Tuning a nanobody against a Thermosulfurimonas nucleoside phosphorylase domain protein

The surface this nanobody covers joins one face of a helix, neighboring loops and the target's C-terminal tail, mixing nonpolar patches with positively charged side chains. The target is a nucleoside phosphorylase domain-containing protein from Thermosulfurimonas. Every structure and outcome here is computed, and none has been measured.

Target sequence: MLLENLVAAGVREVWVWGWCGSLREELSPGTILVPEKALSAEGTSAYYLPGTRALFPEPELVALWKKLLSRVPVRSFSGTVVSTDAPYREDESFRRRFRKQALAVDMECSALFAAAQKLGIKLAAALLVTDRLSPEGHETLPPSVRRKIFETLLPAFRRIMQEGPGPETARAPKTT

Starting nanobody: EVQLVESGGGLVQAGGSLRLSCVASGITSDDQTMAWYRQPPGNERDWVATIIVEVTNYADSVKGRFTVSRDNAKNTLYLQMNSLEPEDTATYYCWDIDNGIWGQGTLVTVSS

Predicted complex (target, then binder):
């Protein structure tokens, strides 16, 4: 629905900032994940792309997200996310199954990637890791910390979005 | 006006430890976003670690060996460096990201 309204207004590139829960010990709260693929465990993606269980963002925008994040002082990862309708109904079987296939769980990426593909929109996302379940307990970032992280990064995001995708919007990491 | 002064650098043997300090003078807040960077000889500055409120982030090359922390009562940011390697040789800088202020740096030399 939201993407359909954006297409009617002429929008053709969408940069998504969102949240995810970690399925891996190395993916700590406060790090950022750039999805390269979303596995569908929700119903909305089938409305746009029937029979498709793996959904993909625009590769050019994924590369730009990675370049942007290499210029800011936070740790980032890229890889697969699994999107679900009902995080409160996840059981140990769901987490155990998807931990082998995905780094994190969210509620939006597979549906957004499917809708963007159907509507001809270039779309990619970056997800703040906001929680992780471990044997010692559940780590969760408070909303105020999530806001501070976004506010710290926003000046760099705005600068690169104004310059658009391109090889010169981010500096490559140095060898060390 | 905020000023940052790093200290604690020096010569240490590989496998050793060092603790760097970055003392902020002037008006600061407990929520300042602070980072450590390092500049190896002849190279650009590389990110090392960041603290945002209470959340810490580390570059892959130092994760598990370095720990960033702060003492707000002393306006001091720390970098505990363990299991040092010759590749850790660099001038270490602290950075107040919110104010855009860098310290002048402290040299760490790790000998084999």
């Amino acid at each position: 629905m939201l993407l359909e309204n954006l297409v009617a207004a002429g929008v053709r590139e969408v940069w998504v900032w969102g949240w995810c829960g970690s399925l891996r010990e190395e993916l700590s709260p406060g790090t950022i994940l750039v999805p390269e693929k979303a596995l569908s465990a929700e119903g909305t993606s089938a409305y746009y792309l029937p029979g498709t269980r793996a959904l993909f963002p625009e590769p050019e925008l994924v590369a730009l997200w990675k370049k942007l994040l290499s210029r800011v002082p936070v740790r980032s990862f890229s890889g697969t996310v699994v999107s679900t309708d009902a995080p409160y109904r996840e059981d140990e079987s769901f987490r155990r199954r998807f931990r082998k296939q995905a780094l994190a769980v969210d509620m939006e990426c597979s549906a957004l990637f499917a809708a963007a593909q159907k509507l001809g929109i270039k779309l990619a996302a970056a997800l703040l890791v906001t929680d992780r379940l471990s044997p010692e307990g559940h780590e969760t970032l408070p909303p105020s910390v999530r806001r501070k992280i976004f506010e710290t990064l926003l000046p760099a995001f705005r600068r690169i979005m104004q310059e658009g995708p391109g090889p010169e919007t981010a500096r490559a990491p140095k060898t060390t | 006006e905020v000023q940052l002064v790093e200290s604690g650098g020096g010569l240490v043997q590989a496998g050793g430890s060092l603790r760097l300090s970055c003392v902020a003078s002037g008006i600061t807040s407990d929520d300042q976003t602070m980072a450590w960077y390092r500049q190896p000889p002849g190279n650009e500055r590389d990110w090392v670690a960041t603290i945002i409120v209470e959340v810490t982030n580390y570059a892959d090359s130092v994760k598990g060996r370095f720990t960033v922390s702060r003492d707000n009562a002393k306006n001091t940011l720390y970098l505990q460096m363990n299991s040092l390697e010759p590749e850790d040789t660099a001038t270490y800088y602290c950075w107040d990201i919110d104010n855009g202020i860098w310290g002048q740096g402290t040299l760490v030399t790790v000998s084999s």

Numbering is sequential along each chain, with no antibody scheme. Mutations are always in the binder, and each variant is compared with the template, the best design so far.

1. What does N57Y do in CDR2? Prediction: computed binding goes up, and this variant becomes the template. The asparagine hydrogen-bonds to the backbone of target G30 and R75 and rests against V74. Tyrosine keeps only the G30 bond but packs against all three, so broader coverage probably outweighs the lost bond.

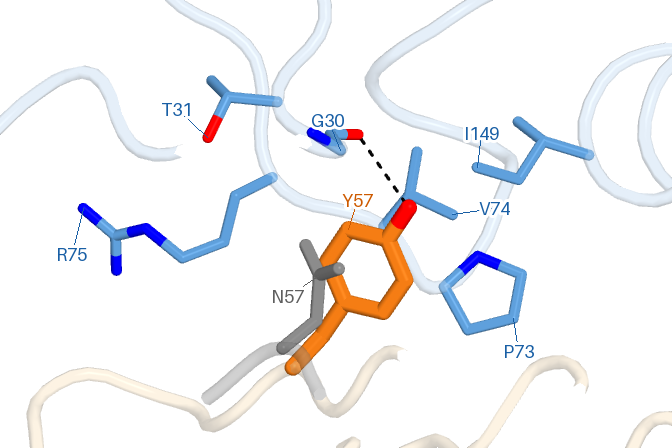
N57Y near target G30, V74 and R75, with the old side chain gray, the new one orange and target residues blue. Dashes in these pictures mark polar contacts in a single prediction; the description keeps to bonds found in a majority of the models.

2. How does V53P fare in CDR2? Prediction: it ranks far worse. The valine lies against V145 and K148 on the target helix. The variant has no reliable pose, though proline's restricted backbone may suit this version of the loop poorly.

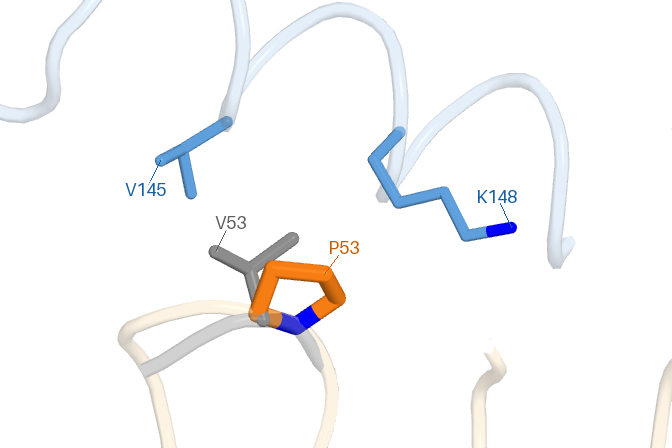
V53P laid onto the template's pose, beside target V145 and K148.

3. What follows from I52D, Y57N and Y58E together? Prediction: computed binding drops steeply, and no placement is trustworthy. Binder I52 normally packs against target K148, I149 and T152, where a carboxylate could be costly to bury. The variant also gives up the tyrosine at 57 and replaces Y58, which grazes target R75, so no single cause can be assigned.

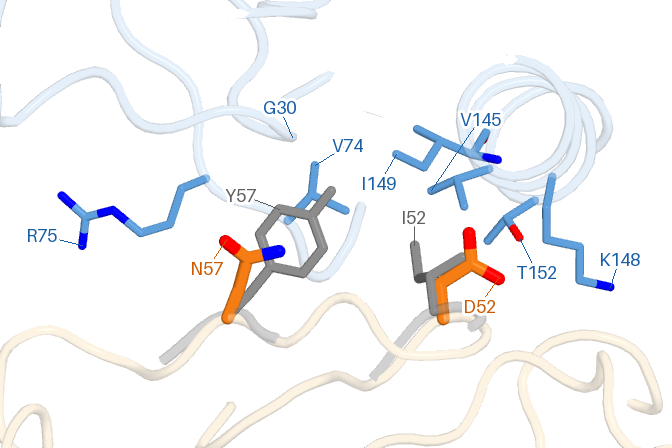
Y57N and I52D laid onto the template's pose, near target G30, R75, K148 and I149.

4. What about G100D in CDR3? Prediction: the variant ranks better and is carried forward alongside Y57. Glycine makes no lasting contact, whereas aspartate forms a salt bridge with R171 in the target's tail. That pairing seems to outweigh the loss of binder R45 and W102 packing against target T175.

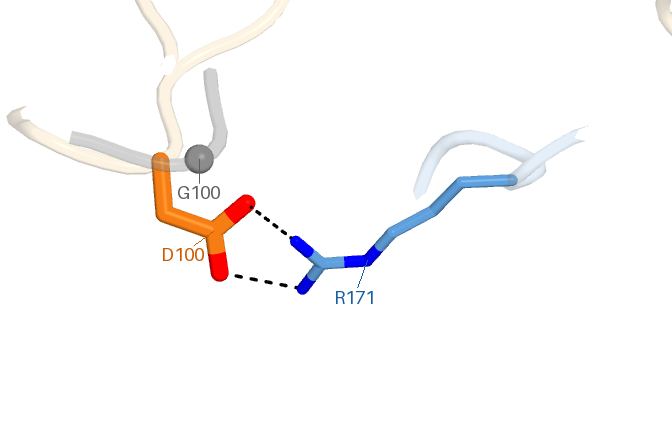
G100D beside target R171.

5. What is the effect of E54G in CDR2? Prediction: computed binding goes down sharply. The glutamate only brushes target P142 and V145, and glycine has no stable contact, which hardly explains so large a fall. Binder T33 also loses its hydrogen bond and packing with target T152, so a more flexible loop may be unsettling its neighbors.

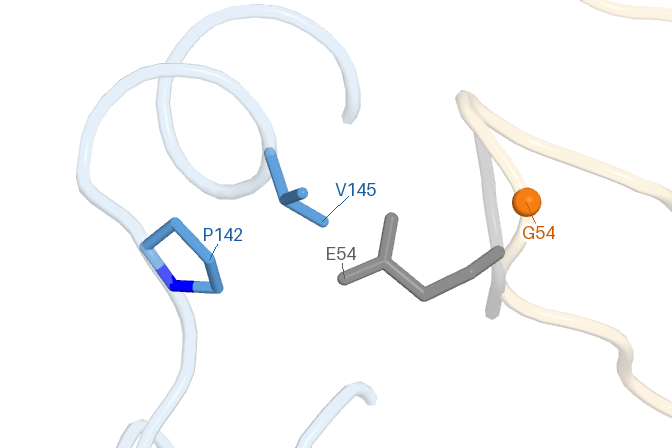
E54G near target P142 and V145.

6. How does D100L compare? Prediction: it ranks much worse. The salt bridge with target R171 disappears, and leucine finds no consistent partner. Together with variant 4, this suggests that the position benefits from negative charge rather than bulk.

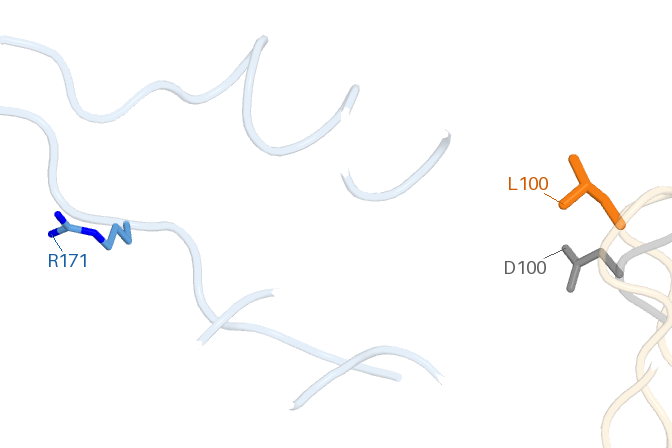
D100L beside target R171.

7. What happens when V53P, E54G and D98E are combined? Prediction: computed binding falls a long way. Binder E98 keeps the salt bridge with target K148 and adds a hydrogen bond to T152. However, position 53 loses target V145, and binder I52 loses K148. Both CDR2 mutations have ranked poorly alone, so the result says little about E98 itself.

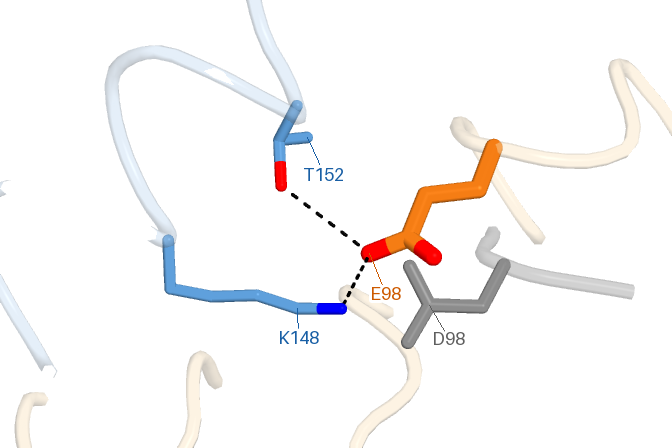
D98E with target K148 and T152.

8. What does V53P do alone, now that the template carries D100? Prediction: it again ranks far worse. This time there is a pose to read: where valine packs against target V145 and K148, proline merely skims V145. With its present neighbors, the ring apparently cannot sit against the helix.

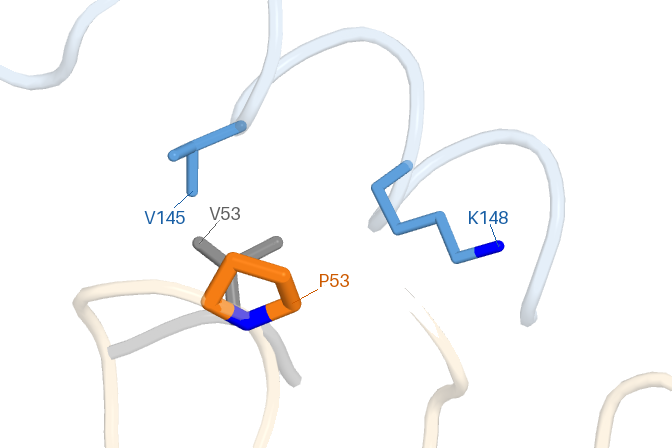
V53P near target V145 and K148.

9. Where do I52W, E54G and Y57Q lead? Prediction: computed binding goes down. The binder shifts, with W52 spanning target V74, I149, T152 and L153, and Q57 hydrogen-bonding to the backbone of G30 and R75. Meanwhile, binder V53 leaves the helix and T33 loses its bond to target T152. The larger ring may displace its neighbors, but G54 is also a suspect.

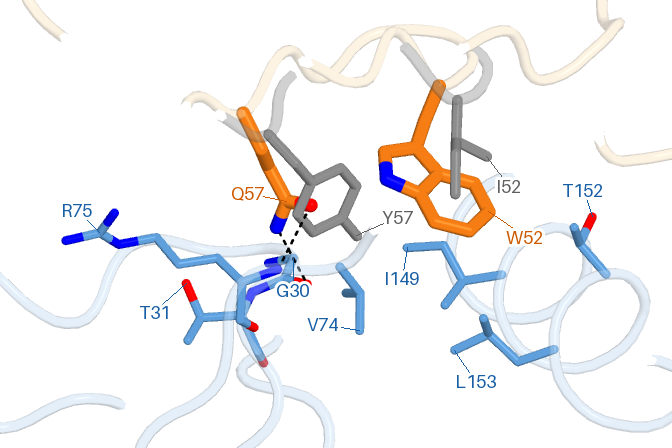
Y57Q and I52W among target G30, V74, R75, I149, T152 and L153.

10. How is V53E received? Prediction: it ranks worse. Glutamate packs against target V145 and K148 just as valine does, so the contacts do not explain the decline. No salt bridge forms with the lysine, perhaps leaving the charge partly buried without compensation.

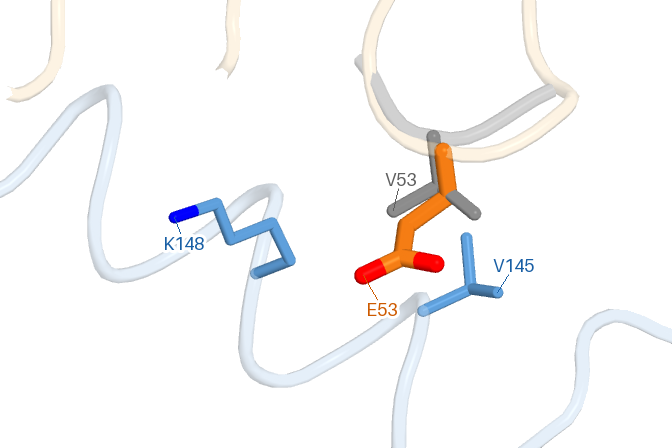
V53E beside target V145 and K148.

11. What comes of T50R, E54F and Y58N? Prediction: a large drop in computed binding, with no dependable pose. In the template, binder T50 packs against target P73 and hydrogen-bonds to its backbone, while E54 and Y58 make only glancing contact. A long, charged arginine may fit badly there, though its effect is not isolated.

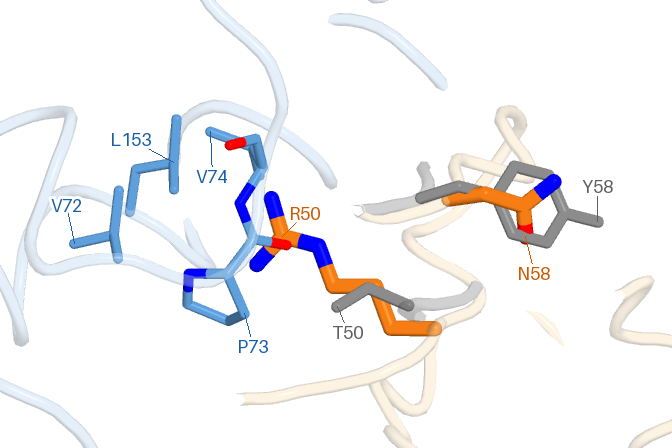
T50R and Y58N laid onto the template's pose, near target V72, P73, V74 and L153.

12. What do D31G, T50N and Y57F do as a set? Prediction: the variant ranks far worse. Binder N50 preserves the contacts with target P73, but G31 gives up a faint touch on K148. Lacking a hydroxyl, F57 loses the hydrogen bond to target G30 and packs against that residue alone. The pose also moves, pulling binder W47 off target P73 and V74, and any of the mutations could contribute.

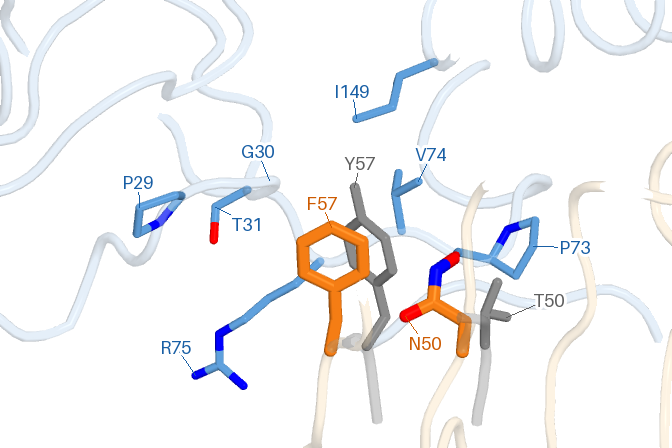
Y57F and T50N near target G30, P73, V74 and R75.

13. What does Y57W do by itself? Prediction: computed binding goes down markedly. In a shifted pose, tryptophan packs against target G30 and I149, giving up V74, R75 and the hydrogen bond to G30. An aromatic ring alone seems insufficient here, and a polar group that reaches the target backbone probably matters.

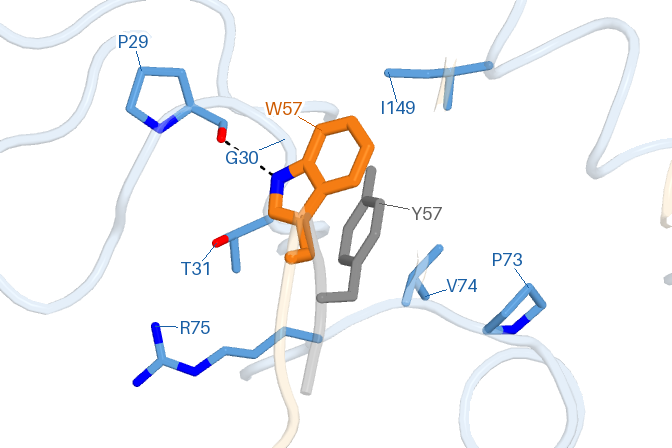
Y57W among target G30, V74, R75 and I149.

14. How does V53T turn out? Prediction: it ranks worse. Threonine resembles valine in shape but swaps a methyl for a hydroxyl, keeping target K148 and losing V145. Binder Y58 gains a backbone hydrogen bond to target R75, while T33 and W47 lose some packing. As with glutamate, added polarity appears unhelpful at 53.

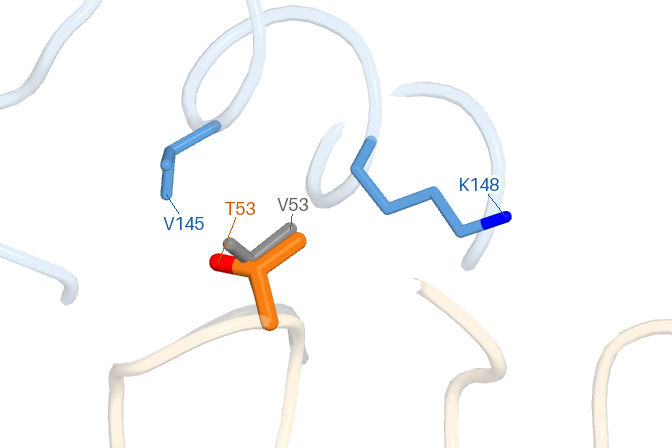
V53T beside target V145 and K148.

15. What results from D31E, T50W and Y57Q? Prediction: computed binding is much lower. Binder E31, like the aspartate, hardly reaches target K148, and Q57 bonds to the backbone of G30 and R75. Binder W50 covers target P73, V74 and L153 but loses threonine's hydrogen bond. Its bulk may drive the accompanying shift, in which binder V53 leaves target K148, although the mutations cannot be separated.

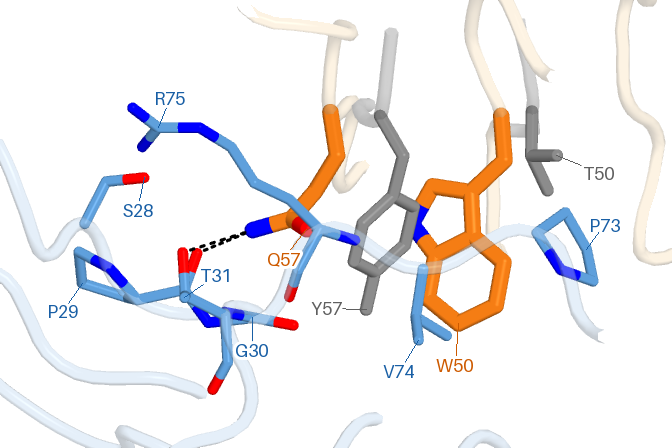
Y57Q and T50W near target G30, P73, V74 and R75.

16. How do D31S, I52P and D98K fare together? Prediction: they rank far worse, and the binder has no credible placement. Lysine puts a positive charge where binder D98 pairs with target K148, and S31 removes another acid near it. Proline also replaces I52, which lies against the target helix. Both charge repulsion and loop distortion are plausible.

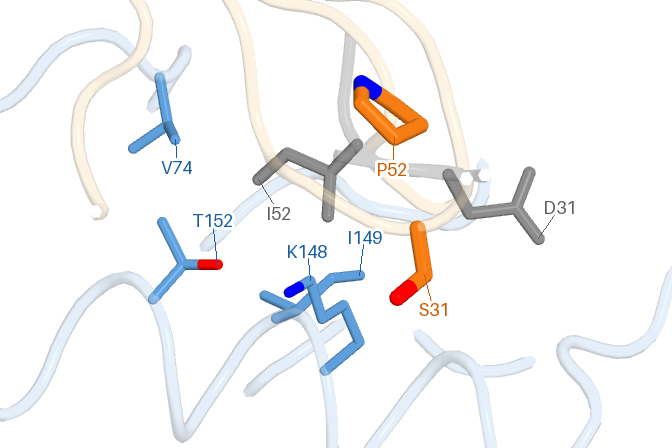
I52P and D31S laid onto the template's pose, near target V74, K148, I149 and T152.

17. What is the outcome of I52L, V53P and Y57Q? Prediction: computed binding goes up, and the variant becomes the template. The pose shifts so that L52 moves onto target V74, while P53 takes over the K148, I149 and T152 patch from I52. Binder Q57 bonds to the backbone of target G30 and R75. Binder D31 replaces D98 as the salt-bridge partner of target K148, and T33 adds a backbone bond to T152. Since P53 ranks poorly alone, the gain probably depends on the combination.

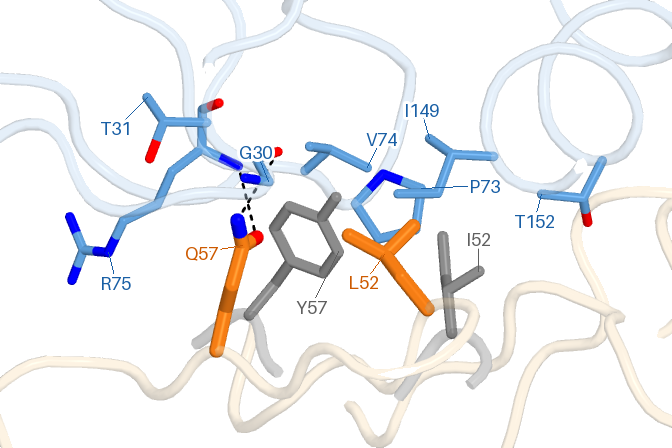
Y57Q and I52L among target G30, V74, R75, I149 and T152.

Variant 17 is the best design overall, carrying I52L, V53P, N57Q and G100D. It ranks far better than the start, and its interface is predicted with confidence.

Final nanobody: EVQLVESGGGLVQAGGSLRLSCVASGITSDDQTMAWYRQPPGNERDWVATILPEVTQYADSVKGRFTVSRDNAKNTLYLQMNSLEPEDTATYYCWDIDNDIWGQGTLVTVSS

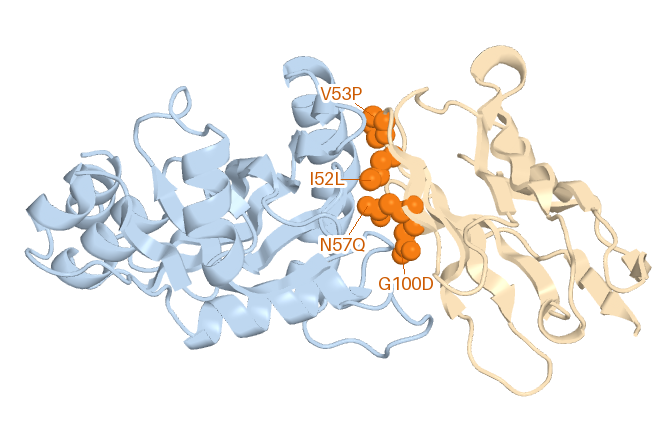
The final complex, with the target pale blue, the binder pale orange and side chains that differ from the start as orange spheres.

The predictions favor a binder that grips both the target's P73 loop and its helix. In the final model, binder A35, Y37, W47, T50, W95 and I97 surround target P73, with the small, polar T50 bonding to its backbone. Binder T33 and D98 hydrogen-bond to target T152. Positions 52 and 53 do best with moderately sized nonpolar side chains, chosen as a pair to cover target V74 and the helix. Position 57 favors a hydrogen bond to the target's G30 backbone plus packing against R75, as tyrosine or glutamine can provide.

Acidic residues suit the target's positive charges: binder D31 pairs with K148, D60 with R75, and D100 with R159 in the final pose, in place of its earlier partner R171. The predictions disfavor glycine at 54, glutamate or threonine at 53, tryptophan at 57, leucine at 100, and proline at 53 without accompanying changes. Bulky residues at 50 and lysine at 98 also look risky, though they appear only in combinations.